A histidine on one strand of the target, a NUDIX hydrolase from Dermacoccus, marked the binding site, with small aliphatic residues beside it and an arginine-bearing loop nearby. The binder was a 69-residue minibinder. All structures were computed, and every outcome came from comparing predicted interfaces, with nothing measured.

Target sequence: MGRGARYGRRVSAGVRIAVVALVAHDRVLLVHRHPSRQNFPDLWDLPGGHVEDGEDWSDAAARECLEELGVGVKNLLQVPVGLAIPGVDARAFVTSCWSGSPANLEPDEHADLGWFTAEELVGLTMVHPSTRAAVEGALELGISC

Starting binder sequence: SSSLSKEEKERQFLEFLEIFLIELGYISESESSSSSIEEALKNLTEEEKQILNFVYDTLFGKGGKFELQ

Predicted structure:
């Protein structure tokens, strides 16, 4: 019953999720979950989604940014997400480097986009405390393109 | 929108669900059957149900809630 046997049973995850913080100057881009959503409606979140077959988390982060926002991101840096859900492997990334201008390309899923400073985050209701922690950590890195 | 087929998304969700229930202590690896899973689902807390619905929403993108098939 060694550690290797548990790894060999693939106890890691059935669902892989990638989220991404786009940072410009001292602000992060968040998406506002549409009020009609069944789960966590009307709350602020990071753009992202599940990781598909044939891509790693950074590939999925880039794909979701293109699909949800219309931007081509570069130089993704992984940051801690602090979320522990059994069966889920969620990873967060941050970047200040992208082509294009973010736009709300999935209006049925997101009601709005918003840029927020760290101070402005205090007044927001977000999907999960780990999302807030990841966003704050991303802002503290002070990255630039 | 995902390029995964509906069947592959269902398989991934069921894999997640089994791991989730085992790690939370509702079932054991030796008891992972459809009936033990159905019984475990009846006993979830509201927070645990919301986690299932969030994972389901992430995979399917429909805004629907998880339901037993």
């Amino acid at each position: 019953m060694g550690r290797g046997a548990r790894y060999g049973r693939r106890v890691s995850a059935g669902v892989r999720i990638a989220v991404v913080a786009l940072v410009a100057h001292d602000r992060v881009l968040l998406v506002h979950r549409h009020p009609s959503r069944q789960n966590f409606p009307d709350l602020w979140d990071l753009p992202g989604g599940h990781v598909e077959d044939g891509e790693d988390w950074s590939d999925a982060a880039a794909r979701e940014c293109l699909e949800e926002l219309g931007v081509g991101v570069k130089n993704l840096l992984q940051v801690p997400v602090g979320l522990a859900i059994p069966g889920v492997d969620a990873r967060a990334f941050v970047t200040s480097c992208w082509s294009g201008s973010p736009a709300n390309l999935e209006p049925d899923e997101h009601a709005d986009l918003g840029w927020f400073t760290a101070e402005e985050l205090v007044g927001l209701t977000m999907v999960h405390p780990s999302t807030r922690a990841a966003v704050e950590g991303a802002l503290e890195l002070g990255i630039s393109c | 929108s995902s390029s995964l087929s509906k069947e592959e998304k269902e398989r991934q969700f069921l894999e997640f669900l089994e791991i989730f229930l085992i790690e939370l202590g509702y079932i054991s690896e030796s008891e992972s059957s459809s009936s033990s899973i159905e019984e475990a689902l009846k006993n979830l807390t509201e927070e645990e149900k919301q986690i299932l619905n969030f994972v389901y929403d992430t995979l399917f993108g429909k805004g629907g809630k998880f339901e037993l098939q």

At the outset, the binder's first helix laid Phe16, Ile19 and Phe20 against the target's Gly14, Val15 and the loop from Ile85 to Val88. Its third helix brought Thr58 and Leu59 to the target's His50, and Asp57 to the target's Arg33 and Arg37. Each trial edited the best design so far and was judged against it.

The first trial, aspartate in place of Lys62, was predicted to be neutral and was not kept. The lysine, in a binder loop, had no lasting contact, whereas aspartate lay against the target's Arg37 and hydrogen-bonded to the backbone of Gln38. An acid suits an arginine neighbour, but exposed polar contacts may only repay the cost of displacing water.

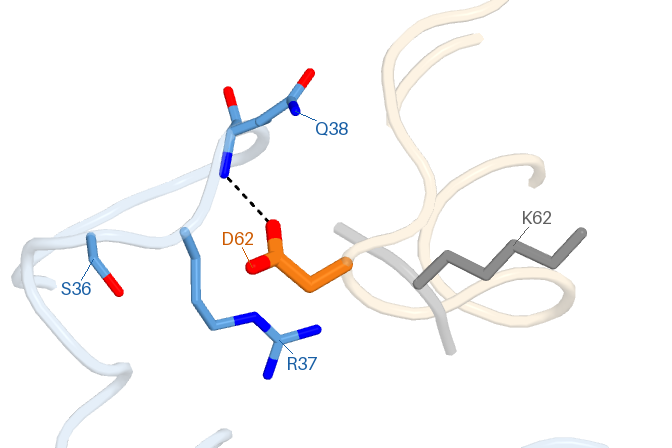
Aspartate (orange) in place of Lys62 (gray), with the target's Arg37 and Gln38 in blue. Only one of the repeated predictions is pictured each time, with dashes for its possible hydrogen bonds; the text follows the consensus of the predictions, so the two can differ.

Leucine in place of Phe16, glutamine in place of Ile51 and leucine in place of Val55 brought a large predicted loss. The original side chains had covered the target's Val15, Ile85, Gly87 and Val88. The variant could not be placed reliably, so disruption of this nonpolar patch was only a plausible explanation.

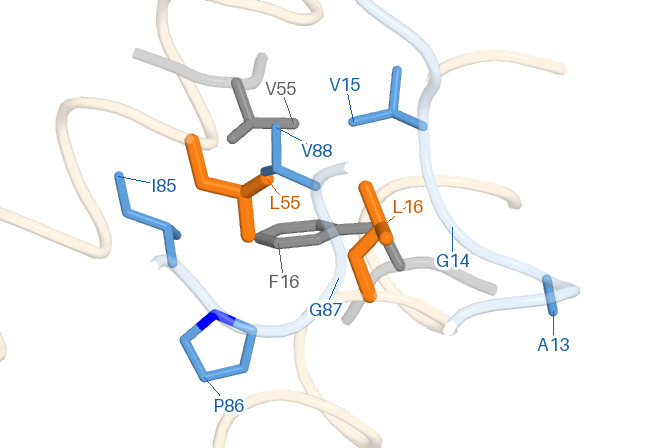
Leucines in place of Phe16 and Val55, near the target's Val15, Gly87 and Val88.

Arginine in place of Ser1, leucine in place of Phe16 and valine in place of Ile19 also scored far below the starting design. Ser1 had bonded through its backbone to the target's Glu67, and both helix residues had rested on Gly87. Smaller side chains may have reached that glycine poorly, but no dependable model of the complex emerged.

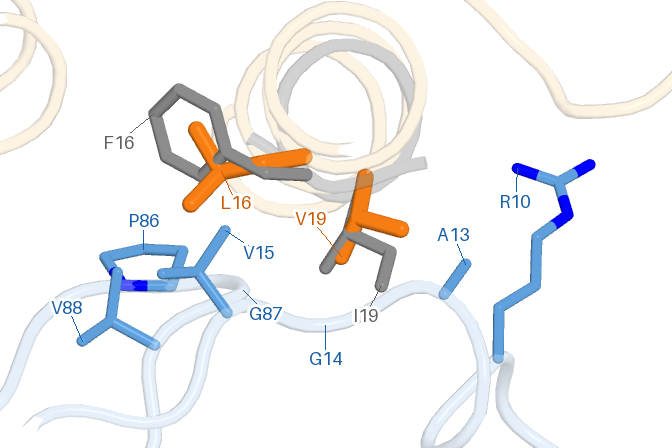
Leucine in place of Phe16 and valine in place of Ile19, near the target's Val15 and Gly87.

The next trial put isoleucine in place of Gln50, arginine in place of Asp57, methionine in place of Thr58 and isoleucine in place of Leu59, and was predicted to bind worse. Position 57 gave up two salt bridges and set a positive charge beside the target's Arg33, a likely penalty. Ile50 found nonpolar partners and Met58 reached the target's Gly48 and Gly49, but the binder shifted and its Ser3 lost its bonds to the target's Glu52.

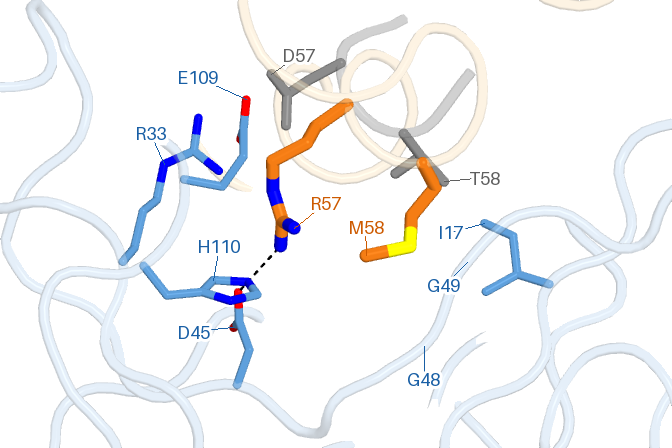
Methionine in place of Thr58 and arginine in place of Asp57, with the target's Ile17, Arg33 and Gly49.

Asparagine in place of Gln12, tryptophan in place of Phe16 and phenylalanine in place of Leu24 were together predicted to be harmful. Asn12 remained marginal, while Trp16 bonded to the backbone of the target's Pro86 and Phe24 leaned on that proline. However, the binder's Ile19 lost the target's Gly87 and its Phe20 lost Ile85, suggesting that the added bulk disturbed neighbouring packing.

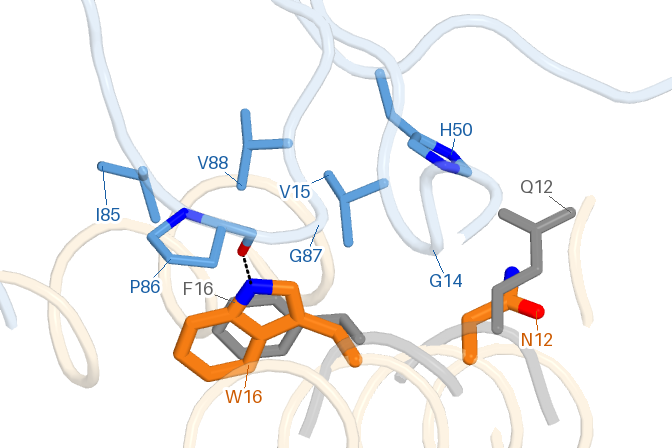
Tryptophan in place of Phe16 and asparagine in place of Gln12, with the target's Val15, His50 and Pro86.

A large predicted loss followed glutamate in place of Ser3, leucine in place of Glu15, tyrosine in place of Phe16 and glutamine in place of Asp57. No trustworthy binding mode was found. Chemically, the set put an acid where serine had bonded to the target's Glu52 and removed the charge that paired with its arginines, and either could have mattered.

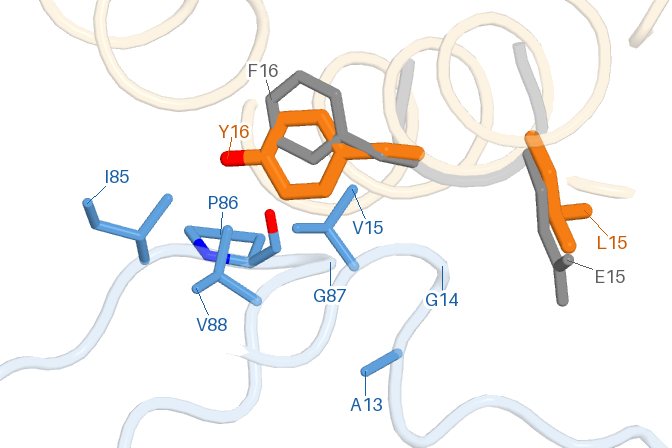
Tyrosine in place of Phe16 and leucine in place of Glu15, laid onto the earlier pose near the target's Gly14 and Val15.

Glutamate in place of Gln12, proline in place of Glu29 and aspartate in place of Lys62 gave a predicted gain, and all three were carried forward. Where glutamine had only grazed the target, Glu12 packed against its Val15 and His50 and hydrogen-bonded to the histidine, a natural partner for a carboxylate. Pro29 made no lasting contact, and Asp62 repeated contacts that had been neutral alone. Glu12 was thus the likeliest contributor, though it was not isolated.

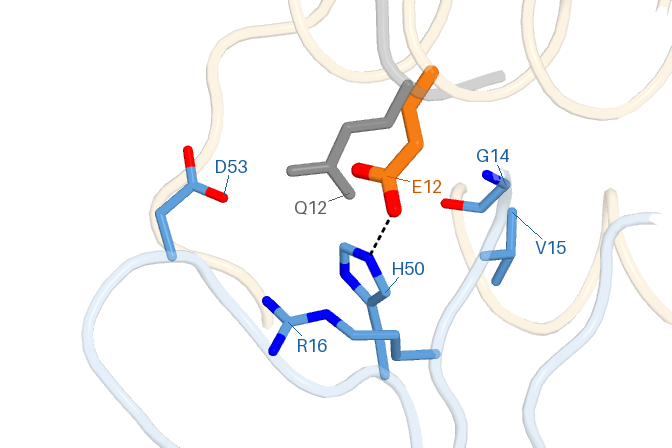
Glutamate in place of Gln12, beside the target's Val15 and His50.

With glutamate in place of Asp57, glutamate in place of Thr58 and methionine in place of Leu59, the binder scored below the best design so far. Glu57 preserved both salt bridges and Met59 kept the leucine's partners. Glu58, however, lost the target's His50 and left a charge against Ile17, probably a poor setting for it.

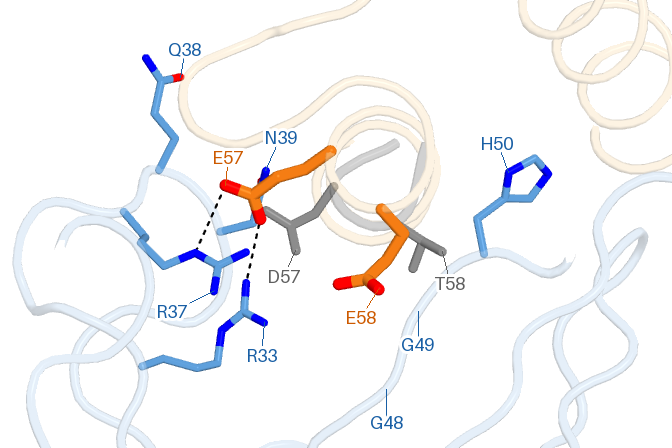
Glutamates in place of Asp57 and Thr58, with the target's Arg33, Arg37 and His50.

Isoleucine in place of Gln50, alanine in place of Val55, isoleucine in place of Leu59 and glutamate in place of Asp62 were predicted to bind far worse. Ala55 scarcely reached the target's Val15, Ile59 lost its His50, and the binder moved. Glu62 formed a salt bridge with the target's Arg37, but this apparently could not offset the thinner packing along the third helix.

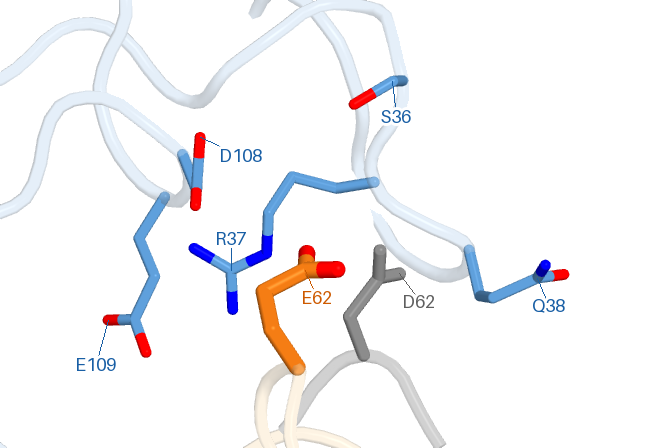
Glutamate in place of Asp62, with the target's Arg37 and Glu109.

Phenylalanine in place of Leu4 was predicted to be harmless, but offered no advantage and was dropped. The leucine had only brushed the target here, while the ring lay across its His50, Glu52 and Asp53. This largely acidic edge may offer little reward for hydrophobic bulk.

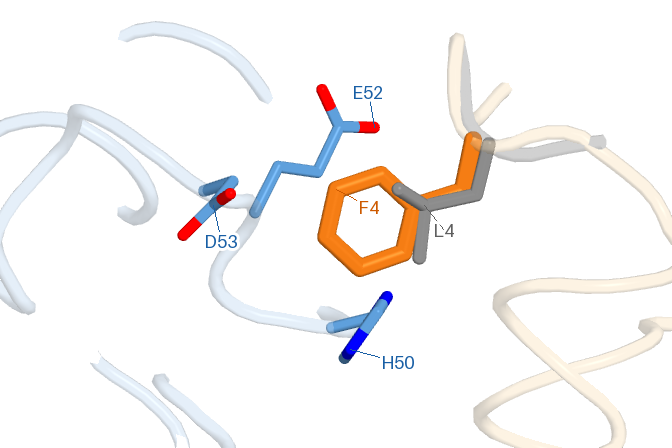
Phenylalanine in place of Leu4, with the target's His50, Glu52 and Asp53.

Lysine in place of Ser3, valine in place of Phe16, threonine in place of Ser32 and isoleucine in place of Thr58 were predicted to be strongly deleterious. Val16 no longer reached the target's Val88, Lys3 lost a side-chain bond to Glu52, and Ile58 touched only Ile17. Thr32 stayed clear of the interface. The binder's Glu12 also lost its packing on the target's His50, so the damage was spread too widely to assign.

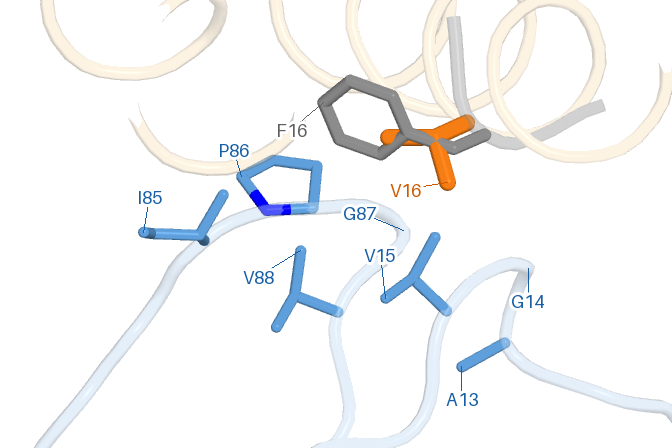
Valine in place of Phe16, with the target's Val15, Gly87 and Val88.

Arginine in place of Glu15, valine in place of Phe16 and threonine in place of Asp62 scored far below the best design so far. The edits removed the ring from the target's Val15 and Val88 and the acid from beside its Arg37. With the binder's placement uncertain, no new contacts could explain the result.

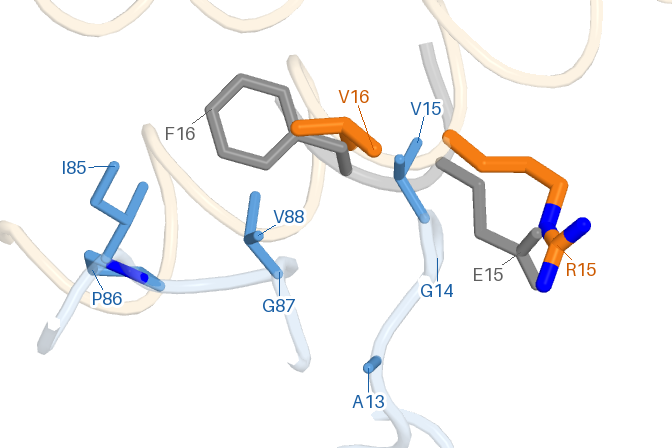
Valine in place of Phe16 and arginine in place of Glu15, near the target's Gly14, Val15 and Val88.

Aspartate in place of Ile51 was predicted to be beneficial and joined the best design so far. This third-helix position kept its contact with the target's Ile85 and added a hydrogen bond to His128. The binder's Phe16 and Phe54 also settled onto Ile85, and Phe54 exchanged the target's Ile17 for Val127. The gain belonged to this single edit, probably because a short acid satisfied the histidine while leaving room for the rings.

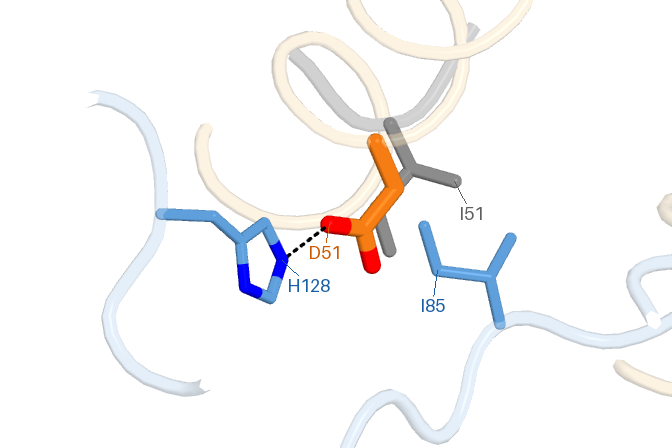
Aspartate in place of Ile51, with the target's Ile85 and His128.

Leucine in place of Glu12, glutamate in place of Asp51 and asparagine in place of Gly64 produced a large predicted loss. The three positions had hydrogen-bonded to the target's His50, His128 and Asn39, respectively. Leucine's side chain cannot form such a bond, glutamate reaches farther than aspartate, and asparagine restricts a loop more than glycine, but no credible complex was available to test these explanations.

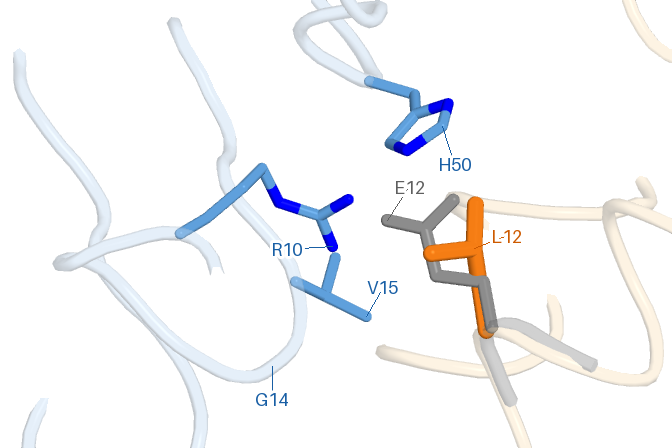
Leucine in place of Glu12, laid onto the earlier pose near the target's Val15 and His50.

The binder was predicted to bind much worse with leucine in place of Phe16, valine in place of Phe20, methionine in place of Phe54 and arginine in place of Lys65. Leu16 retained only the target's Gly87, Val20 retained only Pro86, and Arg65 loosened from Gln38. All three former phenylalanine positions lost the target's Ile85, suggesting that broad rings covered this surface better than aliphatic chains.

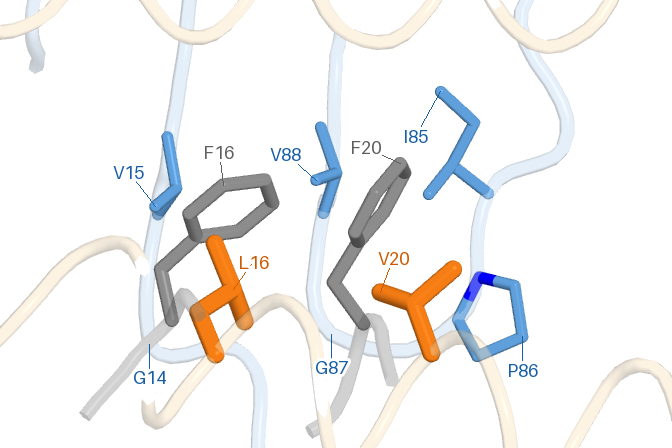
Leucine in place of Phe16 and valine in place of Phe20, with the target's Ile85, Pro86 and Gly87.

Tyrosine in place of Phe16, methionine in place of Phe20, leucine in place of Asp57 and glutamate in place of Thr58 scored far below the best design so far. Tyr16 kept the ring's contacts and bonded to the backbone of the target's Pro86, but Met20 hardly touched that loop and the binder shifted. Leu57 forfeited both salt bridges. Glu58 took over the one to the target's Arg33, at the likely cost of approaching its Asp45.

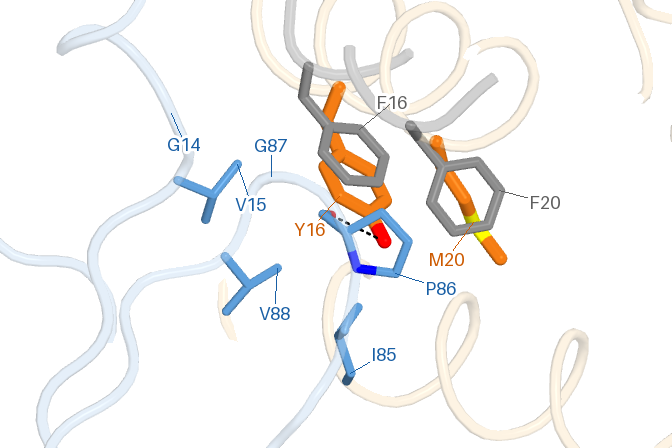
Tyrosine in place of Phe16 and methionine in place of Phe20, with the target's Ile85, Pro86 and Val88.

Glutamine in place of Glu48, histidine in place of Gln50, isoleucine in place of Thr58 and phenylalanine in place of Leu68 were predicted to be helpful and were kept. The binder's new His50 packed on the target's Phe40, which glutamine had only skimmed, and bonded to the backbone of Val127. Ile58 held the target's Ile17 and His50 and added Gly49, a fuller fit than in the earlier variant with Val16. Positions 48 and 68 made no lasting contact, so the gain probably arose at 50, 58 or both.

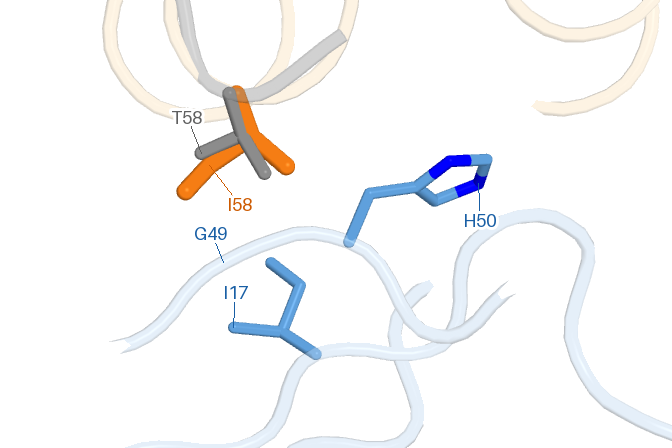
Isoleucine in place of Thr58, with the target's Ile17, Gly49 and His50.

This design was the best overall, with a confidently modelled interface, and was predicted to bind far better than the start. It carried Glu12, Pro29, Gln48, His50, Asp51, Ile58, Asp62 and Phe68.

Final binder sequence: SSSLSKEEKEREFLEFLEIFLIELGYISPSESSSSSIEEALKNLTEEQKHDLNFVYDILFGDGGKFEFQ

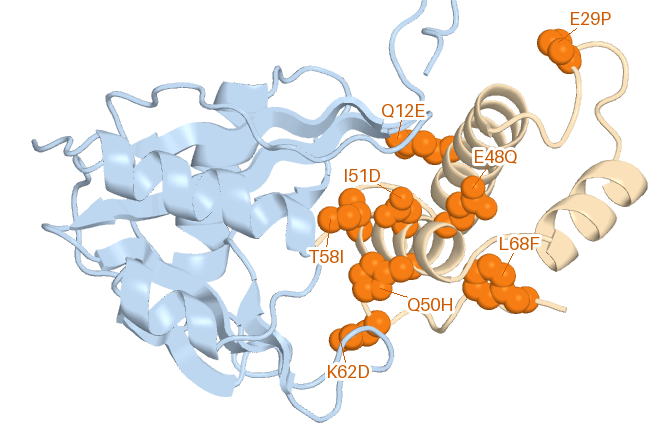
The final complex, with the target pale blue, the binder pale orange and the side chains that differ from the start as orange spheres.

The predictions favored phenylalanines at binder positions 16, 20 and 54, spread over the target's Val15, Phe40 and Ile85 to Val88, with aliphatic residues at 55, 58 and 59 covering its Val15, Ile17 and His50. Every variant that replaced Phe16 lost ground, although always alongside other edits. Around this core, the favored polar groups had specific target partners: Asp51 for His128, the only isolated gain, Glu12 for His50, Asp57 for Arg33 and Arg37, and the binder's His50 for the Val127 backbone. The combinations to avoid shrank the core side chains, removed the acid at 57 or put one at 58, while single edits at the periphery, at 4 and 62, brought added contact without a predicted gain.